Interviewer: What is the target, and where does the binder sit?

Designer: It is tRNA(adenine(34)) deaminase from Pseudomonadota. A 94-residue minibinder sits against its N-terminal helix and nearby strands and loops. All structures and binding effects here are computational predictions, not measurements.

Interviewer: The target sequence is: MKELLIHSWLMLNSNSKLIMERVIELSEINLKNGKIPIAAVIVDKKNYEIISESQNEDSPIGHAELLAITKALKKLNTNRLDSTHLFVTIEPCPMCAYAISKCHINRLYFGSEDEKGGGVINGPRIFESHNLKKIDYVSHCYHEKTTQLMQSFFQLKRNQQL

The starting binder, our first parent sequence, is: NNASPFRFPREGGNPDADRLYAALGRLIKRFAEKPDEIIAAGRSPRDFFRYMLEHIEKMYASVVELLDVDDEDIQEFLEDLENARENIREELRQ

Co-folded model of the target and the binder:
């Protein structure tokens, strides 16, 4: 924990902080609408211009990361995203981690880890797979805030008894 | 296994950059241990930030002195160190 917090604190610059704040803003919009507060933003790795944004949808494959990747591939008319960084609220699941690897994203930034559903530092740890592109990542970006968002969502759902 | 590499070794990449990121990972582990030592010695949180800055500056200087700073992978590493340096300096200015 302390190691990963120091890592994220050291690695974020003024631009990447702004992008992570945008991810949080989009996540907050989902929370206000009663949806899981996860969002993803893809940027150009050199100038941090936003290429695509997406929020999690209520479907098994409508994950923010996958939606953002699909939009970025189309916008850039390409099958590789090695010129980009991906920022997301929470640790990508195995499906999204696999997609990130297949697209050769240069660096993944994410907030809170997902002990049950994650696929990067938890679960199958997709980037350590023999046949996949190993993707550099910075975890625990804005960890306190992203954790608060997820806790607020699950508290909301408990109060609704869903 | 410590699953905290900032960068995995890259196929076709610069192996010096791979070694530098591994070294930074080891350095961050030491940074994570240092606050307990400072608290036990009754020293200020600013001593922790100075400790970090000292080591980041040494690493930066070594890279500039010994490696090809025009290499794209080395430039990426130096940019990451510049980010770290500025974040620490900002804390020390407060």

Following R7N and I28N in the binder, how does binding compare?

Designer: It is predicted to be far worse. Binder R7 rests against target D136 and binder I28 against target E3. Afterwards, N7 forms a backbone hydrogen bond with target Y137, while N28 has no lasting partner. The binder shifts, and its F31 leaves target I6 and L10. Losing that hydrophobic packing may be the main cost.

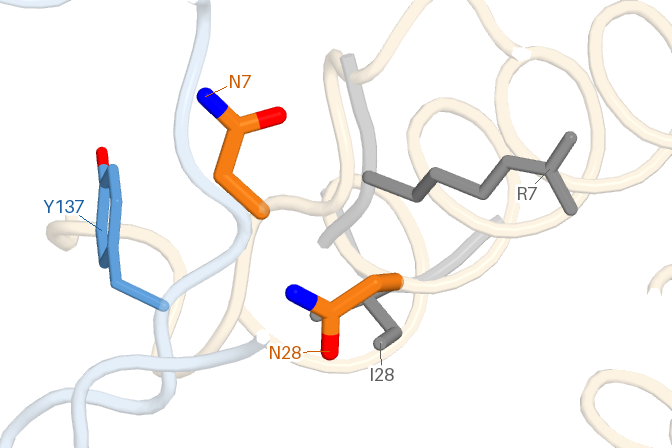
R7N and I28N near target Y137, with the old binder overlaid on the new pose, old side chains gray, new ones orange and target residues blue. These views use one predicted model apiece and draw its polar contacts as dashes; some don't hold up in repeat predictions, and the text doesn't count them.

Interviewer: What happens to affinity with F6Y and D36P?

Designer: Predicted affinity holds steady, so the parent sequence stays. Binder Y6 keeps the contact with target H7 and adds hydrogen bonds to target E3 and Y137, while binder R7 gains a salt bridge to target D136. Proline, however, cannot keep D36's salt bridge to target K2. The gains and the loss may cancel.

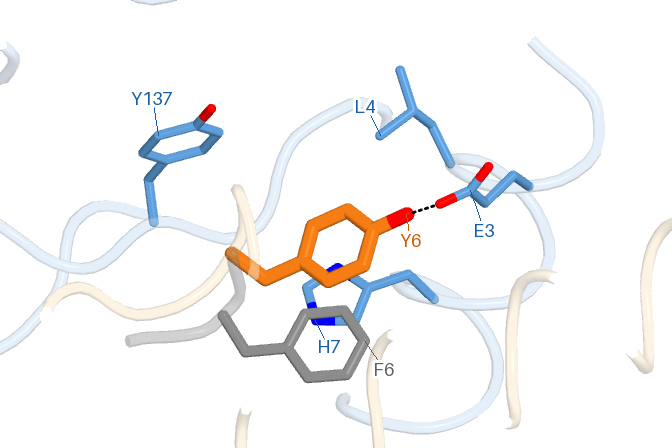
F6Y with target E3, L4, H7 and Y137.

Interviewer: Would N87D and E90L make the complex more or less stable?

Designer: Far less stable in the prediction. Binder N87 hydrogen-bonds to the backbone of target W9, L10 and L12, whereas E90 has no regular partner. The variant cannot be placed reliably. Aspartate lacks asparagine's hydrogen-bond donor, a plausible cause, though the two mutations are not separated.

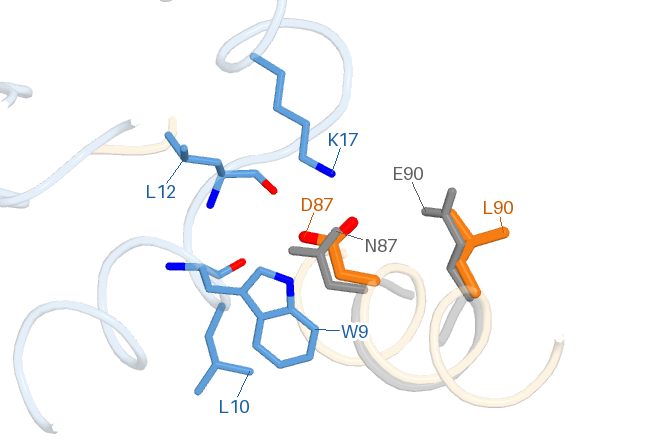
N87D and E90L overlaid on the earlier pose, with target W9, L10, L12 and K17.

Interviewer: How does a binder with I28F and F31Y compare with the parent sequence?

Designer: It is expected to bind worse. Binder position 28 trades target E3 for H7 and L10, while Y31 only grazes target I6 and L10, where F31 sits snugly. A larger neighbour and an added hydroxyl may fit this nonpolar patch poorly.

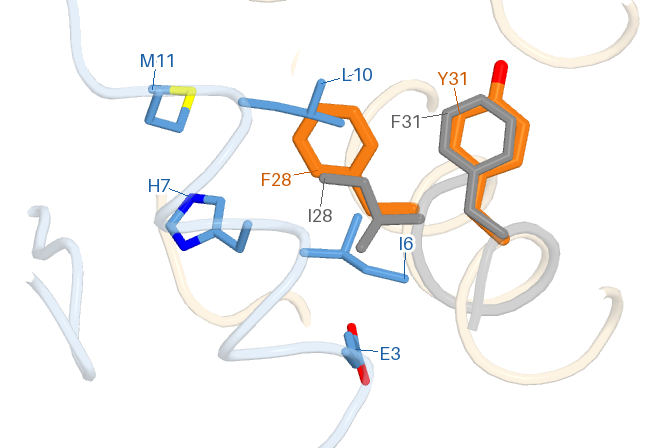
I28F and F31Y with target E3, I6, H7, L10 and M11.

Interviewer: Describe the effect of K29L and F48M on affinity.

Designer: Predicted affinity is about level, and neither mutation is kept. Leucine lies against target E3 just as lysine does, suggesting that the charge matters little. Binder position 48 gives up only a faint contact with target I6.

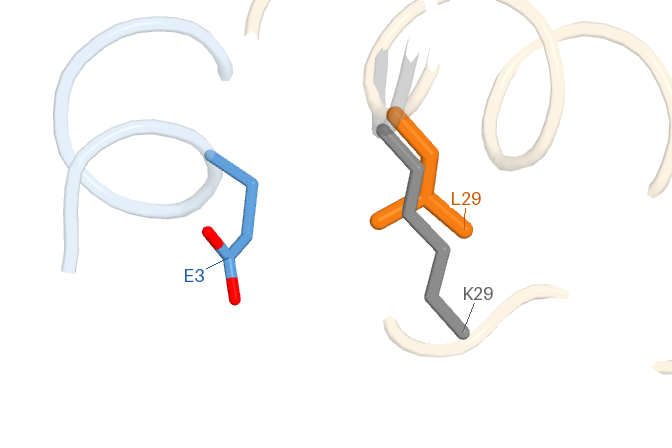
K29L with target E3.

Interviewer: If F6D and F8L go in, what happens to the complex's stability?

Designer: The modelled complex is more stable, and this becomes the parent sequence. The contacts don't explain why. Binder F6 leans on target H7, but D6 has no lasting contact, and position 8 has none before or after. The binder also repositions, losing the salt bridge from its D36 to target K2.

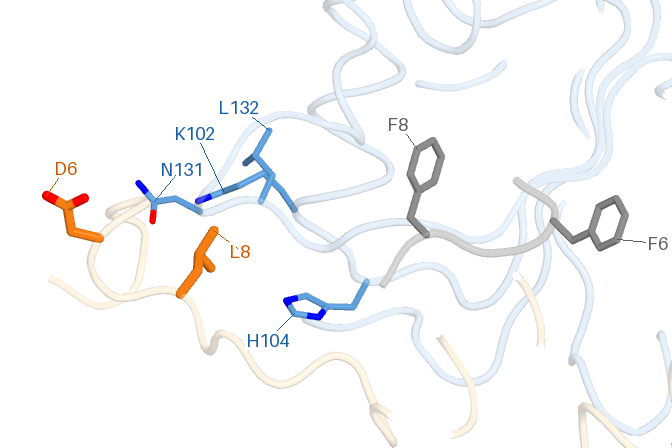
F6D and F8L near target K102, H104, N131 and L132, with the old binder overlaid on the new pose.

Interviewer: Following P5L and R85L, how well does it bind?

Designer: Better, by prediction, and both mutations carry forward. Neither position engages the target consistently, before or after. Elsewhere, binder D36 regains its salt bridge to target K2, and binder I56 settles against target L10, so the benefit may be indirect.

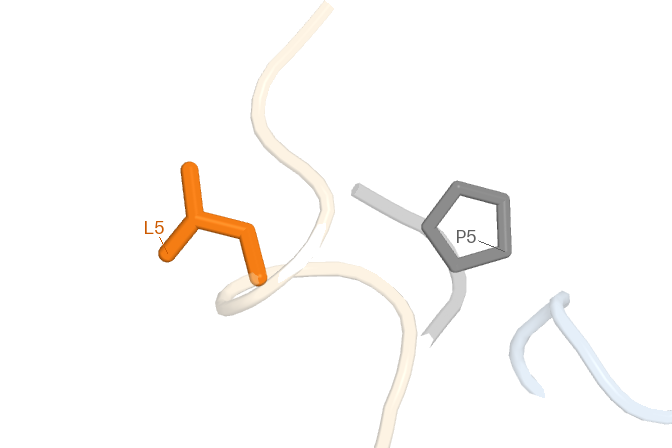
P5L with the old binder overlaid on the new pose and no target residue close enough to draw.

Interviewer: How does affinity respond to F48W and V64A?

Designer: Predicted affinity falls sharply. Either ring at binder position 48 only brushes target I6, and position 64 stays out of the interface. The pose moves, and binder A32 loses target K2. Altered packing within the binder could be responsible.

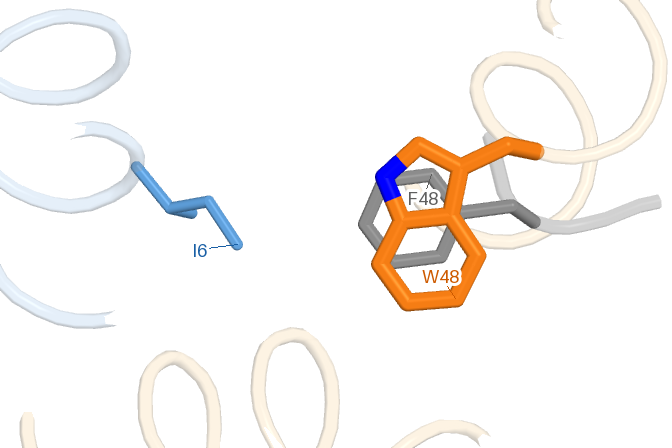
F48W with target I6.

Interviewer: Is the complex more or less stable with I39V and L67E?

Designer: Less stable, as computed. Neither position holds a target contact in either version, but binder I56 comes away from target L10. That suggests an indirect effect, which this round cannot assign to one mutation.

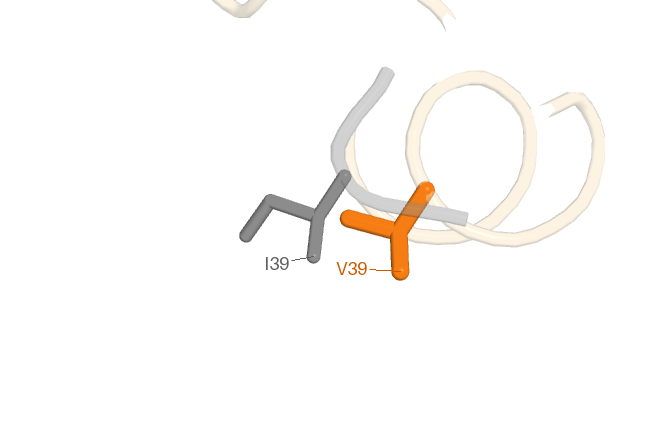
I39V, with no target residue close enough to draw.

Interviewer: With G12W and A84W, how does binding compare?

Designer: It is predicted to be much worse. Binder W12 reaches target K133, a contact glycine lacks, and W84 covers target L10 and M11, where alanine meets only L10. Yet the binder shifts, and its I28 and I56 both lose target L10. Tryptophan may be too bulky where alanine lets the helix approach closely.

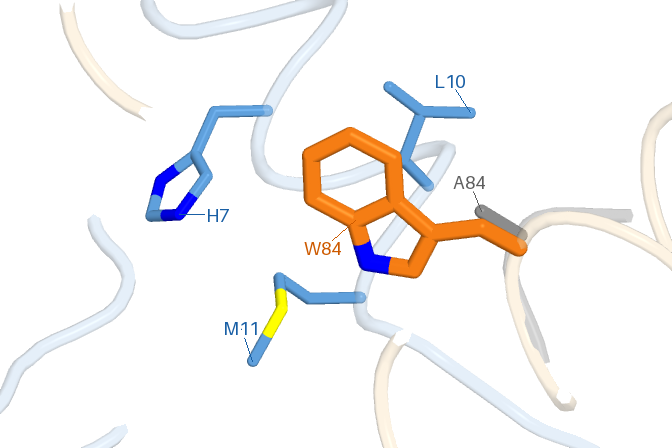
A84W with target H7, L10 and M11.

Interviewer: What do F48L and E76M do to affinity?

Designer: Predicted affinity falls. Binder E76 has a hydrogen bond to target N106 and a salt bridge to target R107, and methionine keeps neither. Binder L48 loses a light touch on target I6, and the salt bridge to target K2 also goes. The lost polar contacts may contribute together.

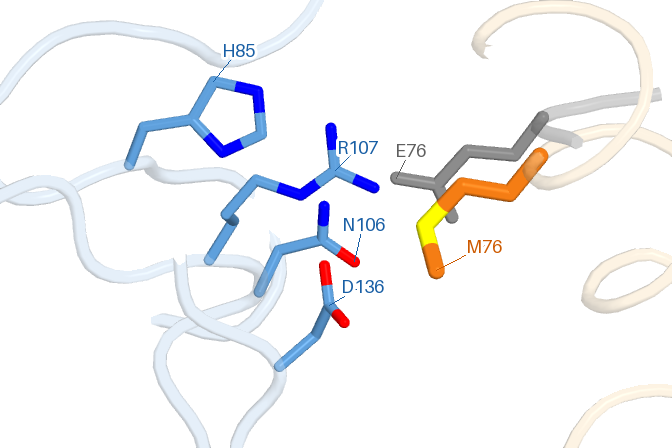
E76M with target H85, N106, R107 and D136.

Interviewer: Would Y21W and I56A leave the complex more or less stable?

Designer: Much less stable, according to the prediction. In the parent sequence, Y21 hydrogen-bonds to target R107 and I56 presses on target L10. Tryptophan lacks the hydroxyl and only skims R107, while alanine seems too short to reach L10. Binder R7 also ends up near target R107, bringing like charges together. Any of these could hurt.

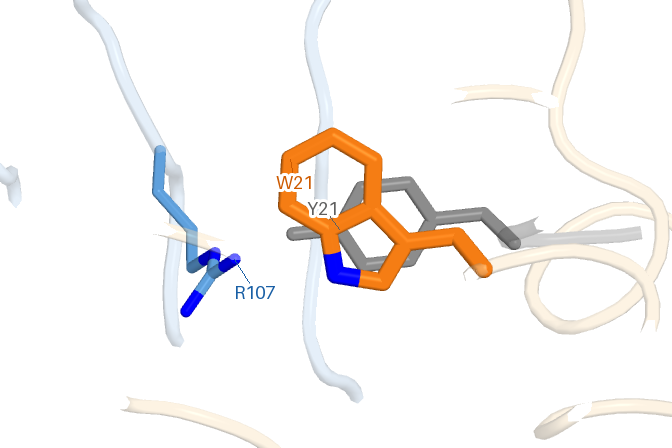
Y21W with target R107.

Interviewer: How does the binder fare after F49K and D80N?

Designer: Its predicted binding is far worse. Binder F49 lies against target W9, while D80 contacts target M11 and pairs with target R107. No dependable pose emerges for the variant. Placing a charge beside tryptophan and neutralizing an arginine's partner are both plausible causes.

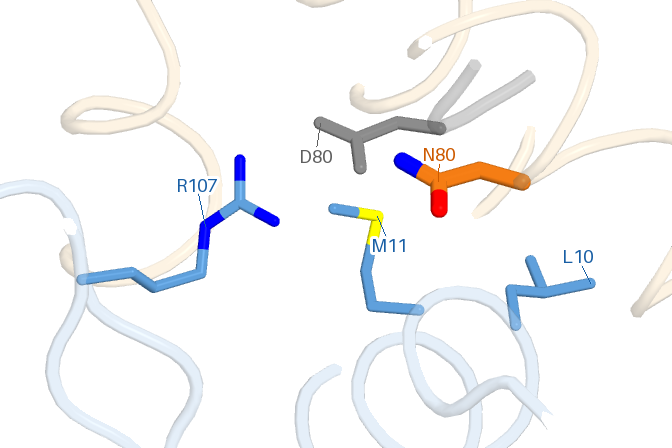
D80N with target L10, M11 and R107.

Interviewer: Describe the effect of P35F and E91A on affinity.

Designer: Predicted affinity rises, giving a new parent sequence. Going into this round, neither P35 nor E91 has a persistent target contact. Now F35 lies along target K2 and A91 meets target W9, although binder M52 loses W9. A ring can suit lysine's hydrocarbon stem, and a methyl group can suit tryptophan's face, so either mutation may help.

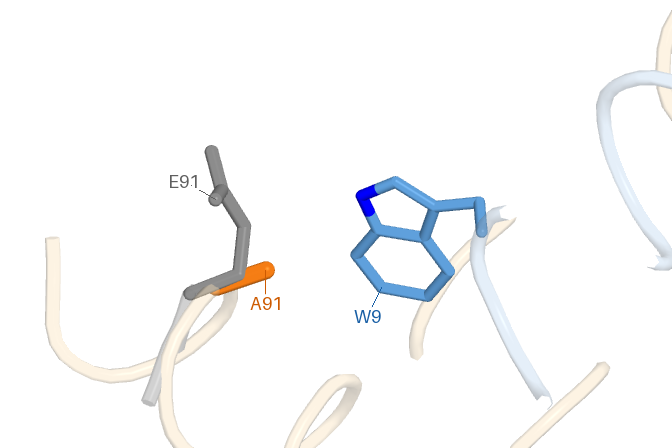
E91A with target W9.

Interviewer: How stable would the complex be with F48W and L67E?

Designer: About equally stable, as modelled, so neither is adopted. Binder W48 meets target I6 more fully than phenylalanine does, and position 67 remains uninvolved. Binder E72 gains a salt bridge to target K45 while binder A32 loses target E3, perhaps an even trade.

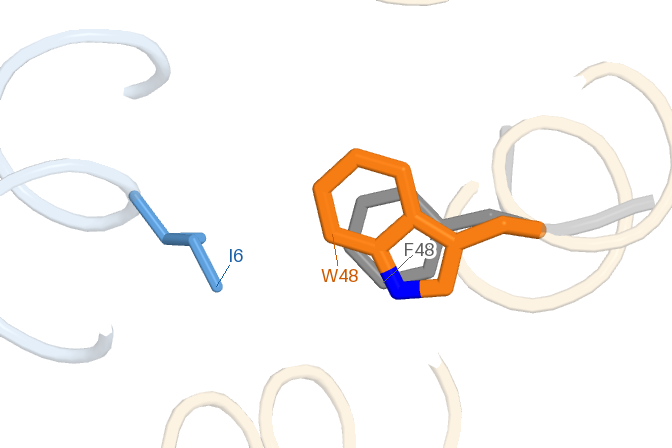
F48W with target I6.

Interviewer: And how does binding compare when F48W and V64A go into the current parent sequence?

Designer: It is predicted to be comparable, and the parent sequence stays. Binder position 48 goes from brushing target I6 to resting on it, and position 64 still has no partner. Binder E72 pairs with target K45, but binder F31 loses I6. This pair does far worse in the earlier background, so its effect appears to depend on the surrounding sequence.

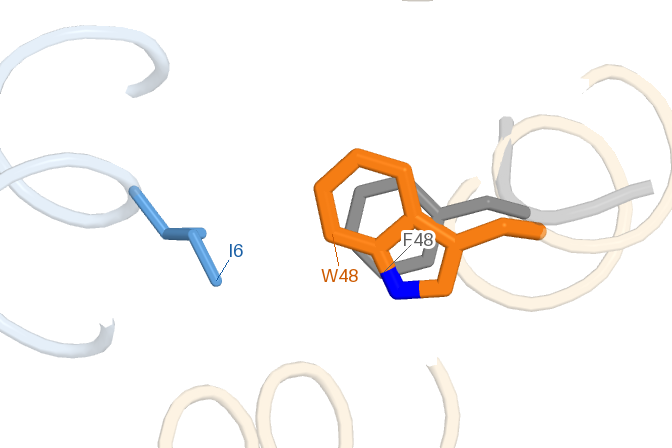
F48W with target I6.

Interviewer: Where does affinity go with R30E and I38V?

Designer: Predicted affinity stays about the same, and neither is retained. Neither position has a lasting target contact before or after, which may be why even a charge reversal is tolerated.

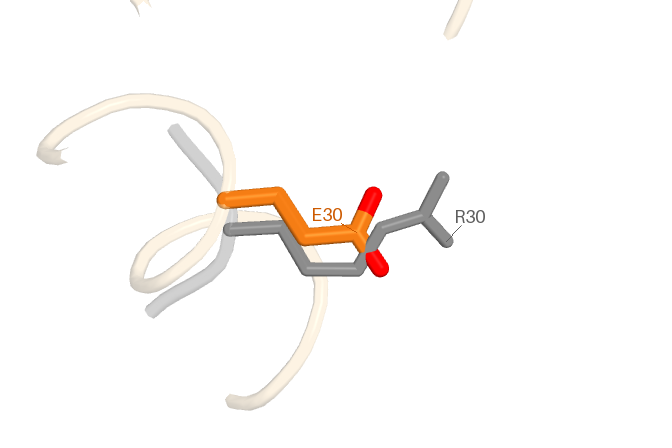
R30E, with no target residue close enough to draw.

Interviewer: If E11Q and E76T go in, is the complex more or less stable?

Designer: Its computed stability is about equal, so the parent sequence stands. Binder E11 hardly reaches target K133, whereas Q11 makes a backbone hydrogen bond with it and contacts target K134. Binder T76 gives up the bonds to target N106 and R107, and binder A32 loses target E3. Either the new loop contacts compensate, or E76 matters less than its bonds suggest.

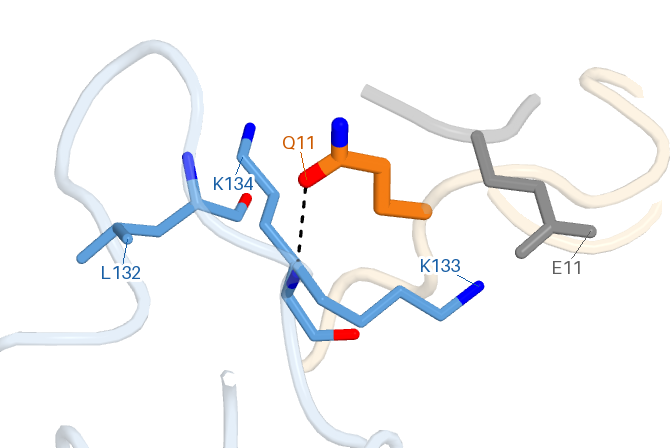
E11Q near target L132, K133 and K134, with the old binder overlaid on the new pose.

Interviewer: Which design is best overall?

Designer: The one carrying P5L, F6D, F8L, P35F, R85L and E91A. It is predicted to bind far better than the start, and its interface is modelled with confidence.

Its sequence is: NNASLDRLPREGGNPDADRLYAALGRLIKRFAEKFDEIIAAGRSPRDFFRYMLEHIEKMYASVVELLDVDDEDIQEFLEDLENALENIREALRQ

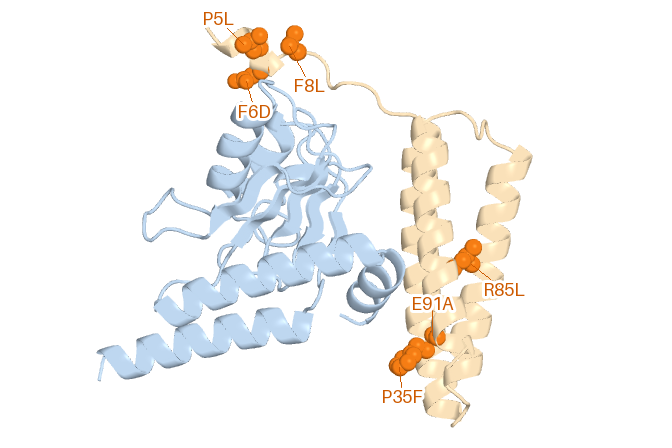
The whole final complex, with the target pale blue, the binder pale orange and side chains that differ from the start as orange spheres.

Interviewer: What does this target want from a binder?

Designer: The predictions favor closely fitted nonpolar side chains around target I6, W9 and L10. The binder supplies I28, F31, F49, I56 and I88, with small alanines at 84 and 91. Its K29, A32 and F35 cover target K2 and E3.

Around that patch, they favor binder N87 for hydrogen bonds to the target backbone, Y21 and D80 facing target R107, and D36 facing target K2, though D36 and E76 appear replaceable alongside other changes. Mutations away from the interface can also improve predicted binding.

They disfavor variants that put polar groups into the hydrophobic patch, shorten binder I56, crowd position 84 or remove the bonding groups at 21, 80 and 87. Since every round changes two residues, those assignments to single positions remain inferences.